# A helical minibinder for bacterial single-stranded DNA-binding protein

Target, bacterial single-stranded DNA-binding protein: MYGEATFSIIGNVGQIRQAGSTLKVSLCANYSRKDNRGNWADDPHWNTVTVFHEPTQKFIREYVRKGDMVRVTGVMREGRYDKDGETVFTHDLISLRFSRLGPKREDSEAEPQPPAPAGDDLDDKIPF

Starting binder: SSRAERRERKNAPVRARLYVKWRRMFSKRTSERAHIRREYQQEVDQNGKSKEAKAEFNQLMADSKADWQQKNAELGRQAAREEAAN

Computed backbone of the complex, before any changes:
């Protein structure tokens, strides 16, 4: 008899980073909902998935960029460690399928991007 | 009413809509940075502090800051374009 613990995430890609022989990809699943005033409110939920499969890593490096909508499915693995005499449990998300959603990119470069701003925006000011 | 007041009335719906977009961007950024911090704390808890882990954390935070600066400036330019069209 076999068990199964799986996950499915549809979300926007945040950061893609190398971690040893794996890639780690952060994904934002935004559970947008209407608030009491009828306005859409964000409810972003970030999770990081780990990709071991080398052909999938190559696909991600070549075709997946920050902001892309993707669908990722895979298995959940329990992790744990000790902190101050207490056991802390984690849920490791291991990708088995990784698909980019939406239209294919053109063969040309992405749409032109505006120049970087001249000033520093550390104040978190609304720019209008 | 003055010309300036009439223009402000025309632009109020633009600013309200773009403010909602700004709030959504800001919320996503705040959540992203919280996630980066949680993962760094977990790394430290499991494997101890290291120069490599700290450097990765600093890079991830810097990338988030650069992305925010770009997107925030783009929103400002959008607002200026739409207001000029009114």
């Amino acid at each position: 008899m076999y068990g199964e613990a799986t996950f499915s995430i549809i979300g926007n890609v945040g950061q893609i980073r190398q971690a040893g022989s794996t890639l780690k990809v952060s994904l934002c699943a935004n559970y947008s909902r209407k608030d009491n005033r009828g306005n859409w409110a964000d409810d972003p939920h970030w999770n990081t998935v780990t990709v071991f499969h080398e052909p999938t890593q190559k696909f991600i490096r070549e075709y997946v960029r920050k902001g892309d909508m993707v669908r990722v499915t895979g298995v959940m693995r329990e992790g744990r460690y000790d902190k101050d005499g207490e056991t802390v449990f984690t849920h490791d998300l291991i990708s088995l399928r990784f698909s980019r959603l939406g239209p294919k990119r053109e063969d040309s470069e992405a749409e032109p991007q505006p120049p970087a701003p001249a000033g520093d925006d550390l104040d978190d000011k609304i720019p209008f | 009413s003055s010309r300036a007041e009439r223009r402000e009335r025309k632009n109020a719906p633009v600013r309200a809509r773009l403010y909602v977009k700004w709030r959504r961007m800001f919320s996503k950024r705040t959540s992203e940075r919280a996630h980066i911090r949680r993962e760094y704390q977990q790394e430290v808890d499991q494997n101890g502090k290291s120069k490599e882990a700290k450097a990765e954390f600093n890079q991830l935070m810097a990338d988030s800051k650069a992305d925010w600066q770009q997107k925030n400036a783009e929103l400002g330019r959008q607002a200026a374009r739409e207001e000029a069209a009114n």

All structures and binding effects described here were computed, and none was measured.

## The strands and the acidic tail

The first design changed E to Q at position 32, Q to K at 46 and W to Y at 68. It was predicted to bind much better and became the running best. Q32 stayed against target W46 but lost a salt bridge to target K66, while K46 still touched target Y81. Y68 packed on target D123 and hydrogen-bonded to its backbone, a plausible but unisolated source of the gain.

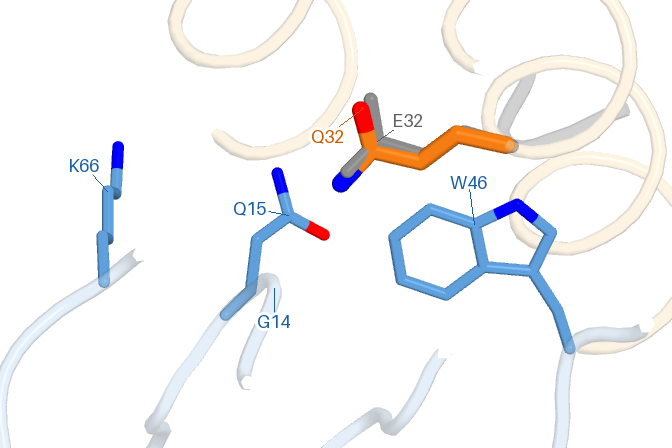
E to Q at position 32 near target W46 and K66, with the old side chain gray, the new one orange and target residues blue. Only one of the repeated predictions is pictured each time, with dashes for its possible hydrogen bonds; the discussion ignores those that don't recur across predictions.

With S to A at position 27 and K to M at 28, predicted affinity was about the same, and neither was kept. Position 27 remained peripheral. M28 preserved packing on target C28 and a backbone hydrogen bond to target W46, suggesting that lysine's charge was dispensable.

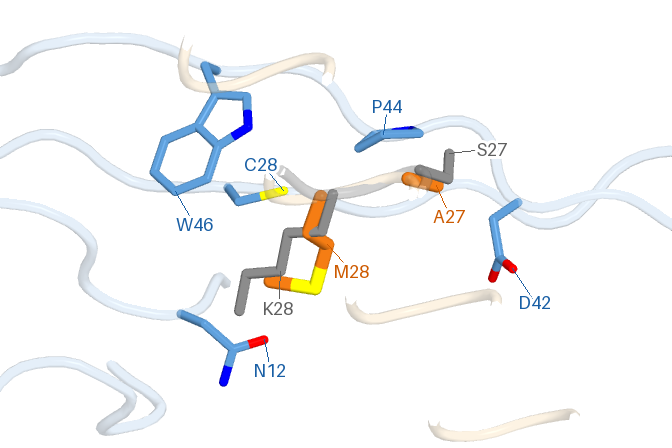
K to M at position 28 and S to A at 27, near target C28, P44 and W46.

## Around target R17 and T48

Substituting R to E at position 29, E to M at 39 and Q to M at 70 sharply decreased predicted affinity. No reliable complex was modelled. R29 had paired with target D123 and D124, which glutamate might repel. E39 had bonded to target R17 and T48, and Q70 to target Q113, polar roles ill suited to methionine.

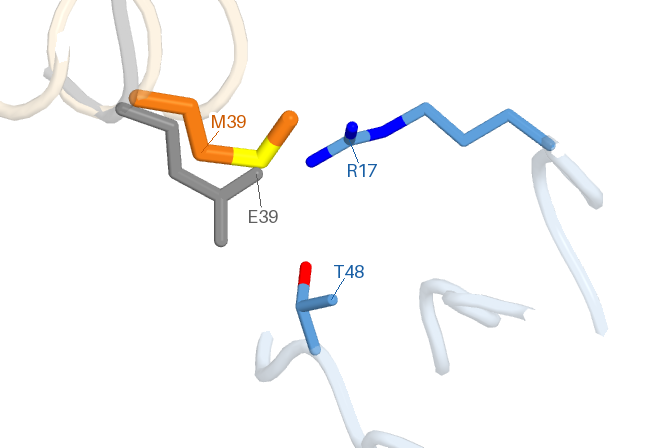
E to M at position 39, overlaid on the earlier pose, with target R17 and T48.

The next design, R to V at position 23, F to Q at 26 and E to H at 39, was predicted to bind far worse. Its placement was uncertain. It removed both the E39 carboxylate and the ring that had rested on target D124, and either loss may have mattered.

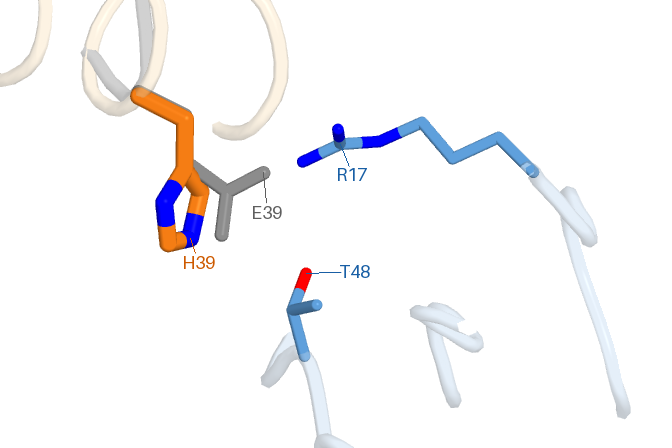
E to H at position 39, overlaid on the earlier pose, with target R17 and T48.

## Around target C28 and Q15

Predicted affinity increased with K to M at position 28, L to R at 60 and Q to A at 70, giving a new running best. M28 lay against target C28, and A70 gave up the bond to target Q113. R60, on the second helix, added a hydrogen bond to target Q15, perhaps outweighing its proximity to the positive target R17. Binder E39 lost its salt bridge but still bonded to target T48.

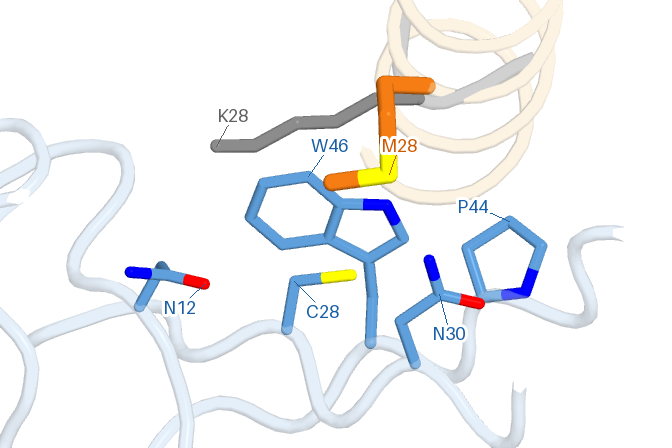
K to M at position 28, with target N12, C28 and W46.

Changing M back to K at position 28, with R to Q at 60, gave a design predicted to bind worse, so M28 and R60 stayed. K28 regained contacts with target W46, and Q60 kept the bonds to target Q15 without the charge repulsion. These contacts did not explain the decrease.

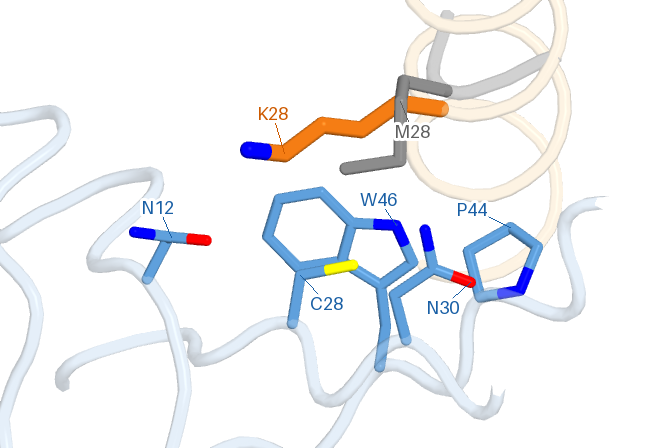
M to K at position 28, with target C28 and W46.

## Target K83 and the tail's tip

A design with R to K at position 23, R to P at 29 and D to N at 45 was predicted to bind much worse. It lost a hydrogen bond to the target W40 backbone and salt bridges to target D123, D124 and K83. The binder shifted, losing some packing on target I126 and F128, possibly because proline distorted the first helix.

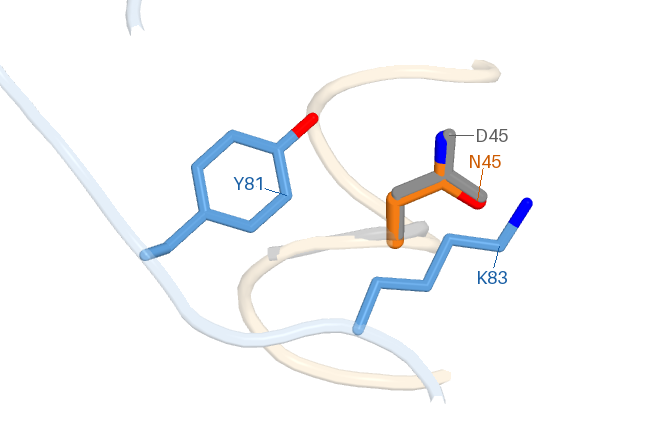
D to N at position 45, with target Y81 and K83.

Predicted affinity decreased greatly after W to I at position 22, H to T at 35 and K to M at 46. No dependable pose emerged. W22 had covered target I126 and P127, while H35 had packed on target W46 and N47 and bonded to target T48. Smaller, branched residues probably could not fill both sites.

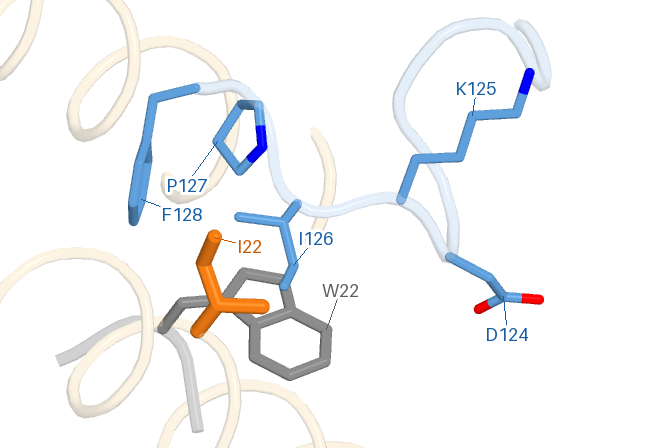
W to I at position 22, overlaid on the earlier pose, with target I126 and P127.

Combining W to F at position 22, I to P at 36 and K to E at 65 brought a large decrease in predicted affinity. The binder could not be placed reliably. Phenylalanine offered the tail less surface, proline may have broken the helix, and E65 put negative charge near target D120 and D123.

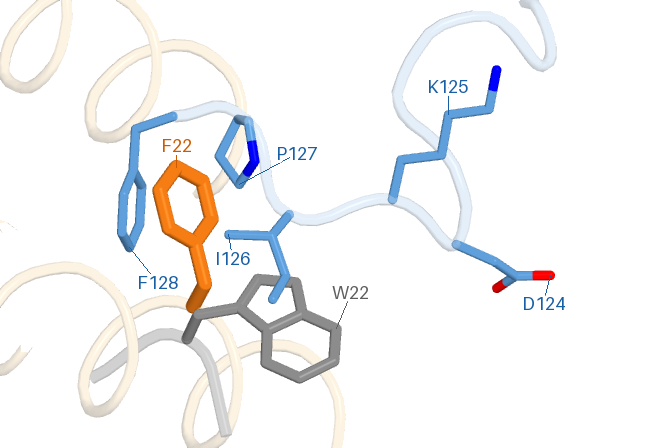
W to F at position 22, overlaid on the earlier pose, with target I126 and P127.

## Around target W46

With L to R at position 18, S to I at 31 and E to D at 74, the binder was predicted to bind far worse. R18 still reached target F128, and position 74 remained outside the interface. I31 touched target P44 without serine's bond to target W46. Its bulk may have displaced the helix, since binder M28 moved from target C28 to D42.

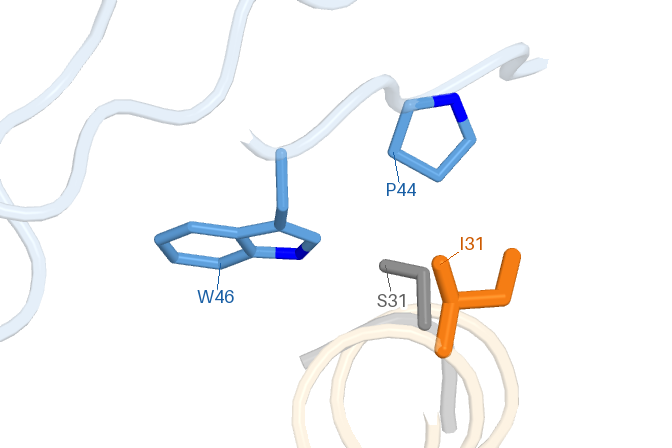
S to I at position 31, with target P44 and W46.

Two tyrosines, E to Y at position 39 and K to Y at 46, greatly decreased predicted affinity. The model gave no trustworthy arrangement. The large rings may have fitted poorly where E39 had bonded to target T48 and K46 had met target Y81.

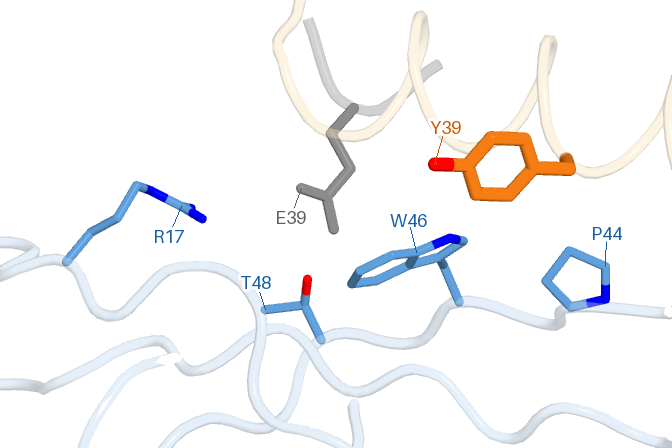
E to Y at position 39, overlaid on the earlier pose, with target R17 and T48.

Returning Q to E at position 32, alongside G to N at 76, left predicted affinity essentially unchanged, and the running best stood. E32 recovered its salt bridge to target K66, but binder Y68 and N72 lost hydrogen bonds to the tail backbone. These effects may have cancelled.

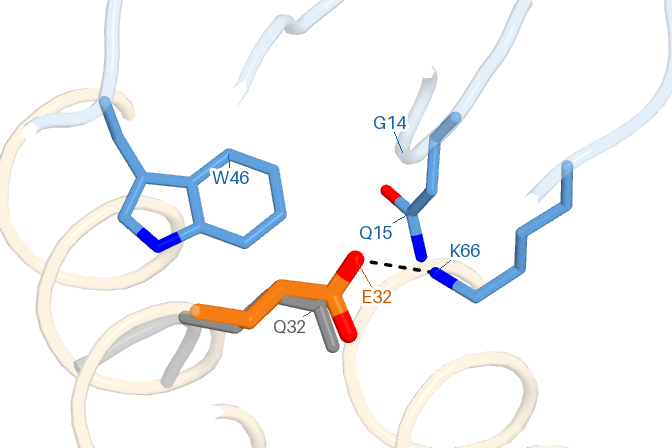
Q to E at position 32, with target W46 and K66.

## The first helix against tail and strands

Y to Q at position 19, E to I at 39 and Q to N at 42 produced a design predicted to bind much worse. Q19 still touched target I126 and F128, but I39 lost target T48, the shorter N42 lost target Y81, and the binder shifted. Every replacement of E39 had accompanied a large decrease, suggesting that its hydrogen bond mattered, although it was never changed alone.

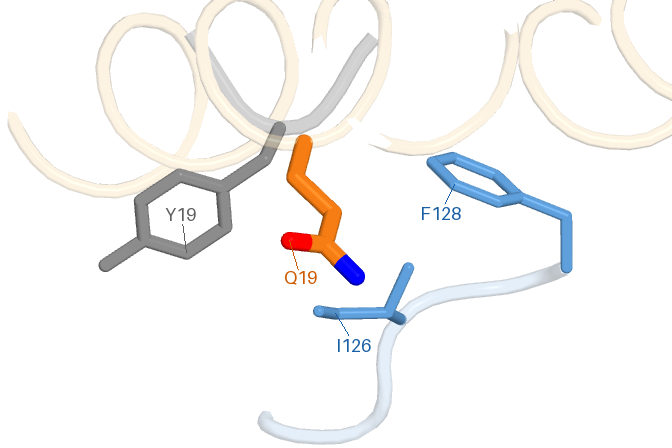
Y to Q at position 19, with target I126 and F128.

The design with R to K at position 23 and S to G at 31 was predicted to bind better and became the running best. Hydrogen bonds from these positions to target W40 and W46 disappeared. However, binder M28 gained packing on target N12 and a backbone bond to target W46. Glycine may have let the helix settle closer, consistent with crowding by isoleucine earlier.

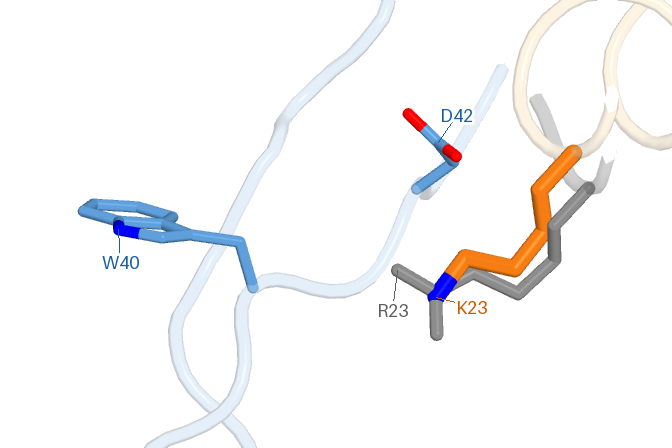
R to K at position 23, with target W40 and D42.

## Target P44 and the acidic tail

Predicted affinity hardly moved with S to A at position 27 and A to G at 53, so neither was retained. A27 packed on target P44 and G53 made no lasting contact, while binder W22 and L75 lost their hold on target P127.

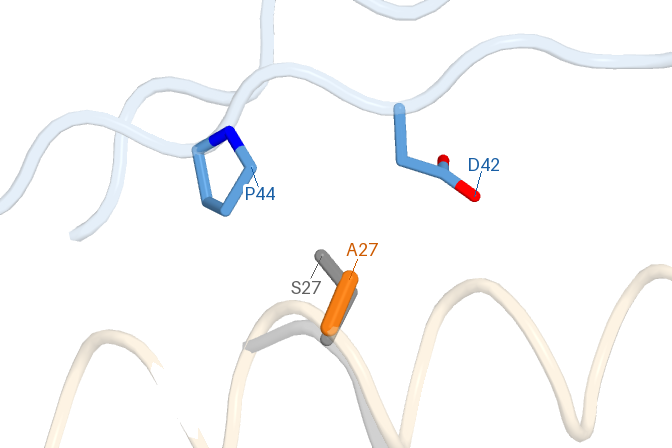
S to A at position 27, with target D42 and P44.

Substituting L to N at position 18, D to H at 63 and K to S at 65 decreased predicted affinity, and the design was dropped. H63 gained packing on target P115, and S65 a hydrogen bond to target D120. Polar N18 was probably a poorer partner for target F128, which also lost contact with binder R15.

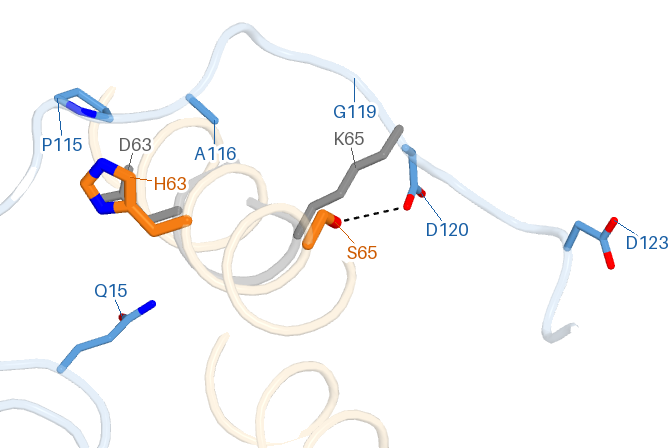
K to S at position 65 and D to H at 63, with target P115 and D120.

A design with S to A at position 27, R to F at 29 and T to S at 30 was predicted to bind about equally well and was not adopted. A27 met target P44, while F29 and S30 only grazed target L122. Losing the salt bridge to target D123 seemed tolerable, perhaps offset by new tail packing from binder W22 and F26.

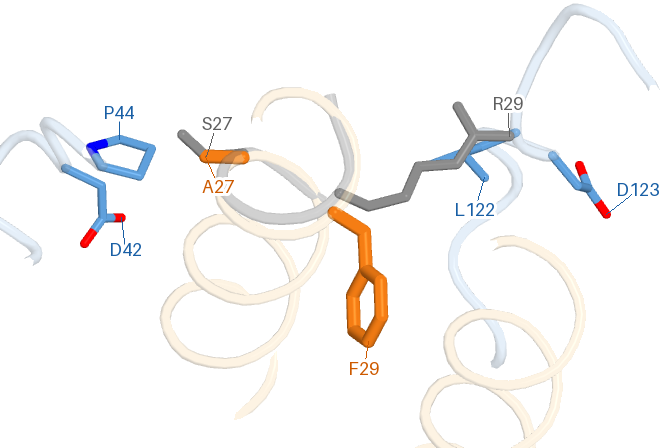
S to A at position 27 and R to F at 29, with target P44, L122 and D123.

S to A at position 27 and T to S at 30, without the phenylalanine, left predicted affinity about level with the running best, which stayed. A27 again packed on target P44, and S30 had no stable partner. The similar outcomes suggested that position 29 accepted either arginine or phenylalanine.

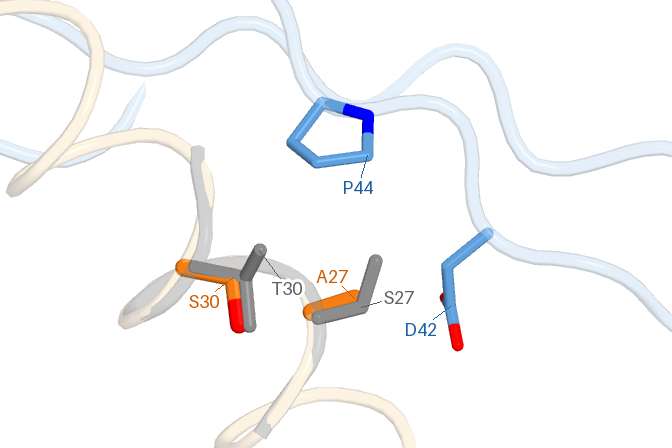
S to A at position 27 and T to S at 30, with target D42 and P44.

## The whole interface

The best design overall carried K23, M28, G31, Q32, K46, R60, Y68 and A70, and was predicted to bind far better than the starting binder.

Final binder: SSRAERRERKNAPVRARLYVKWKRMFSMRTGQRAHIRREYQQEVDKNGKSKEAKAEFNQRMADSKADYQAKNAELGRQAAREEAAN

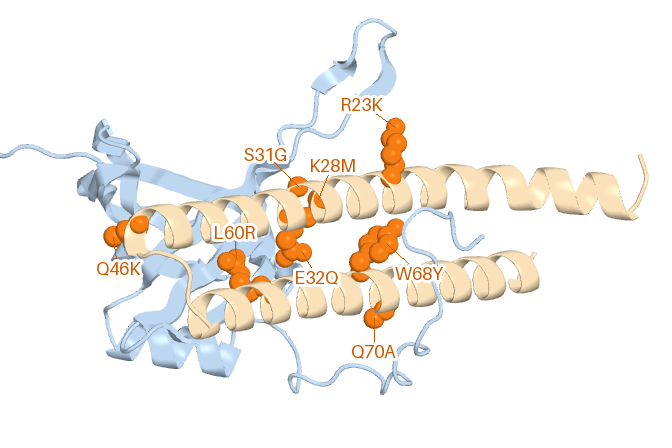
The final complex, with the target pale blue, the binder pale orange and side chains that differ from the start as orange spheres.

The predictions favored a binder gripping both the target's strands and its tail, although substitutions always came in groups, leaving individual roles inferred. At the tail, they favored hydrophobic or aromatic residues at binder positions 18, 19, 22, 75 and 79 around target I126 to F128, particularly W22. Binder Y68 and N72 supplied hydrogen bonds to the tail backbone.

Along the strands, the favored binder had M28 against target C28, minimal bulk at 31, H35 and E39 bonded to target T48, R60 at target Q15 and D45 paired with target K83. Extra salt bridges did not reliably increase predicted affinity. The predictions argued against helical prolines, replacing E39, shrinking W22, adding bulk at 31 and placing negative charge beside the acidic tail.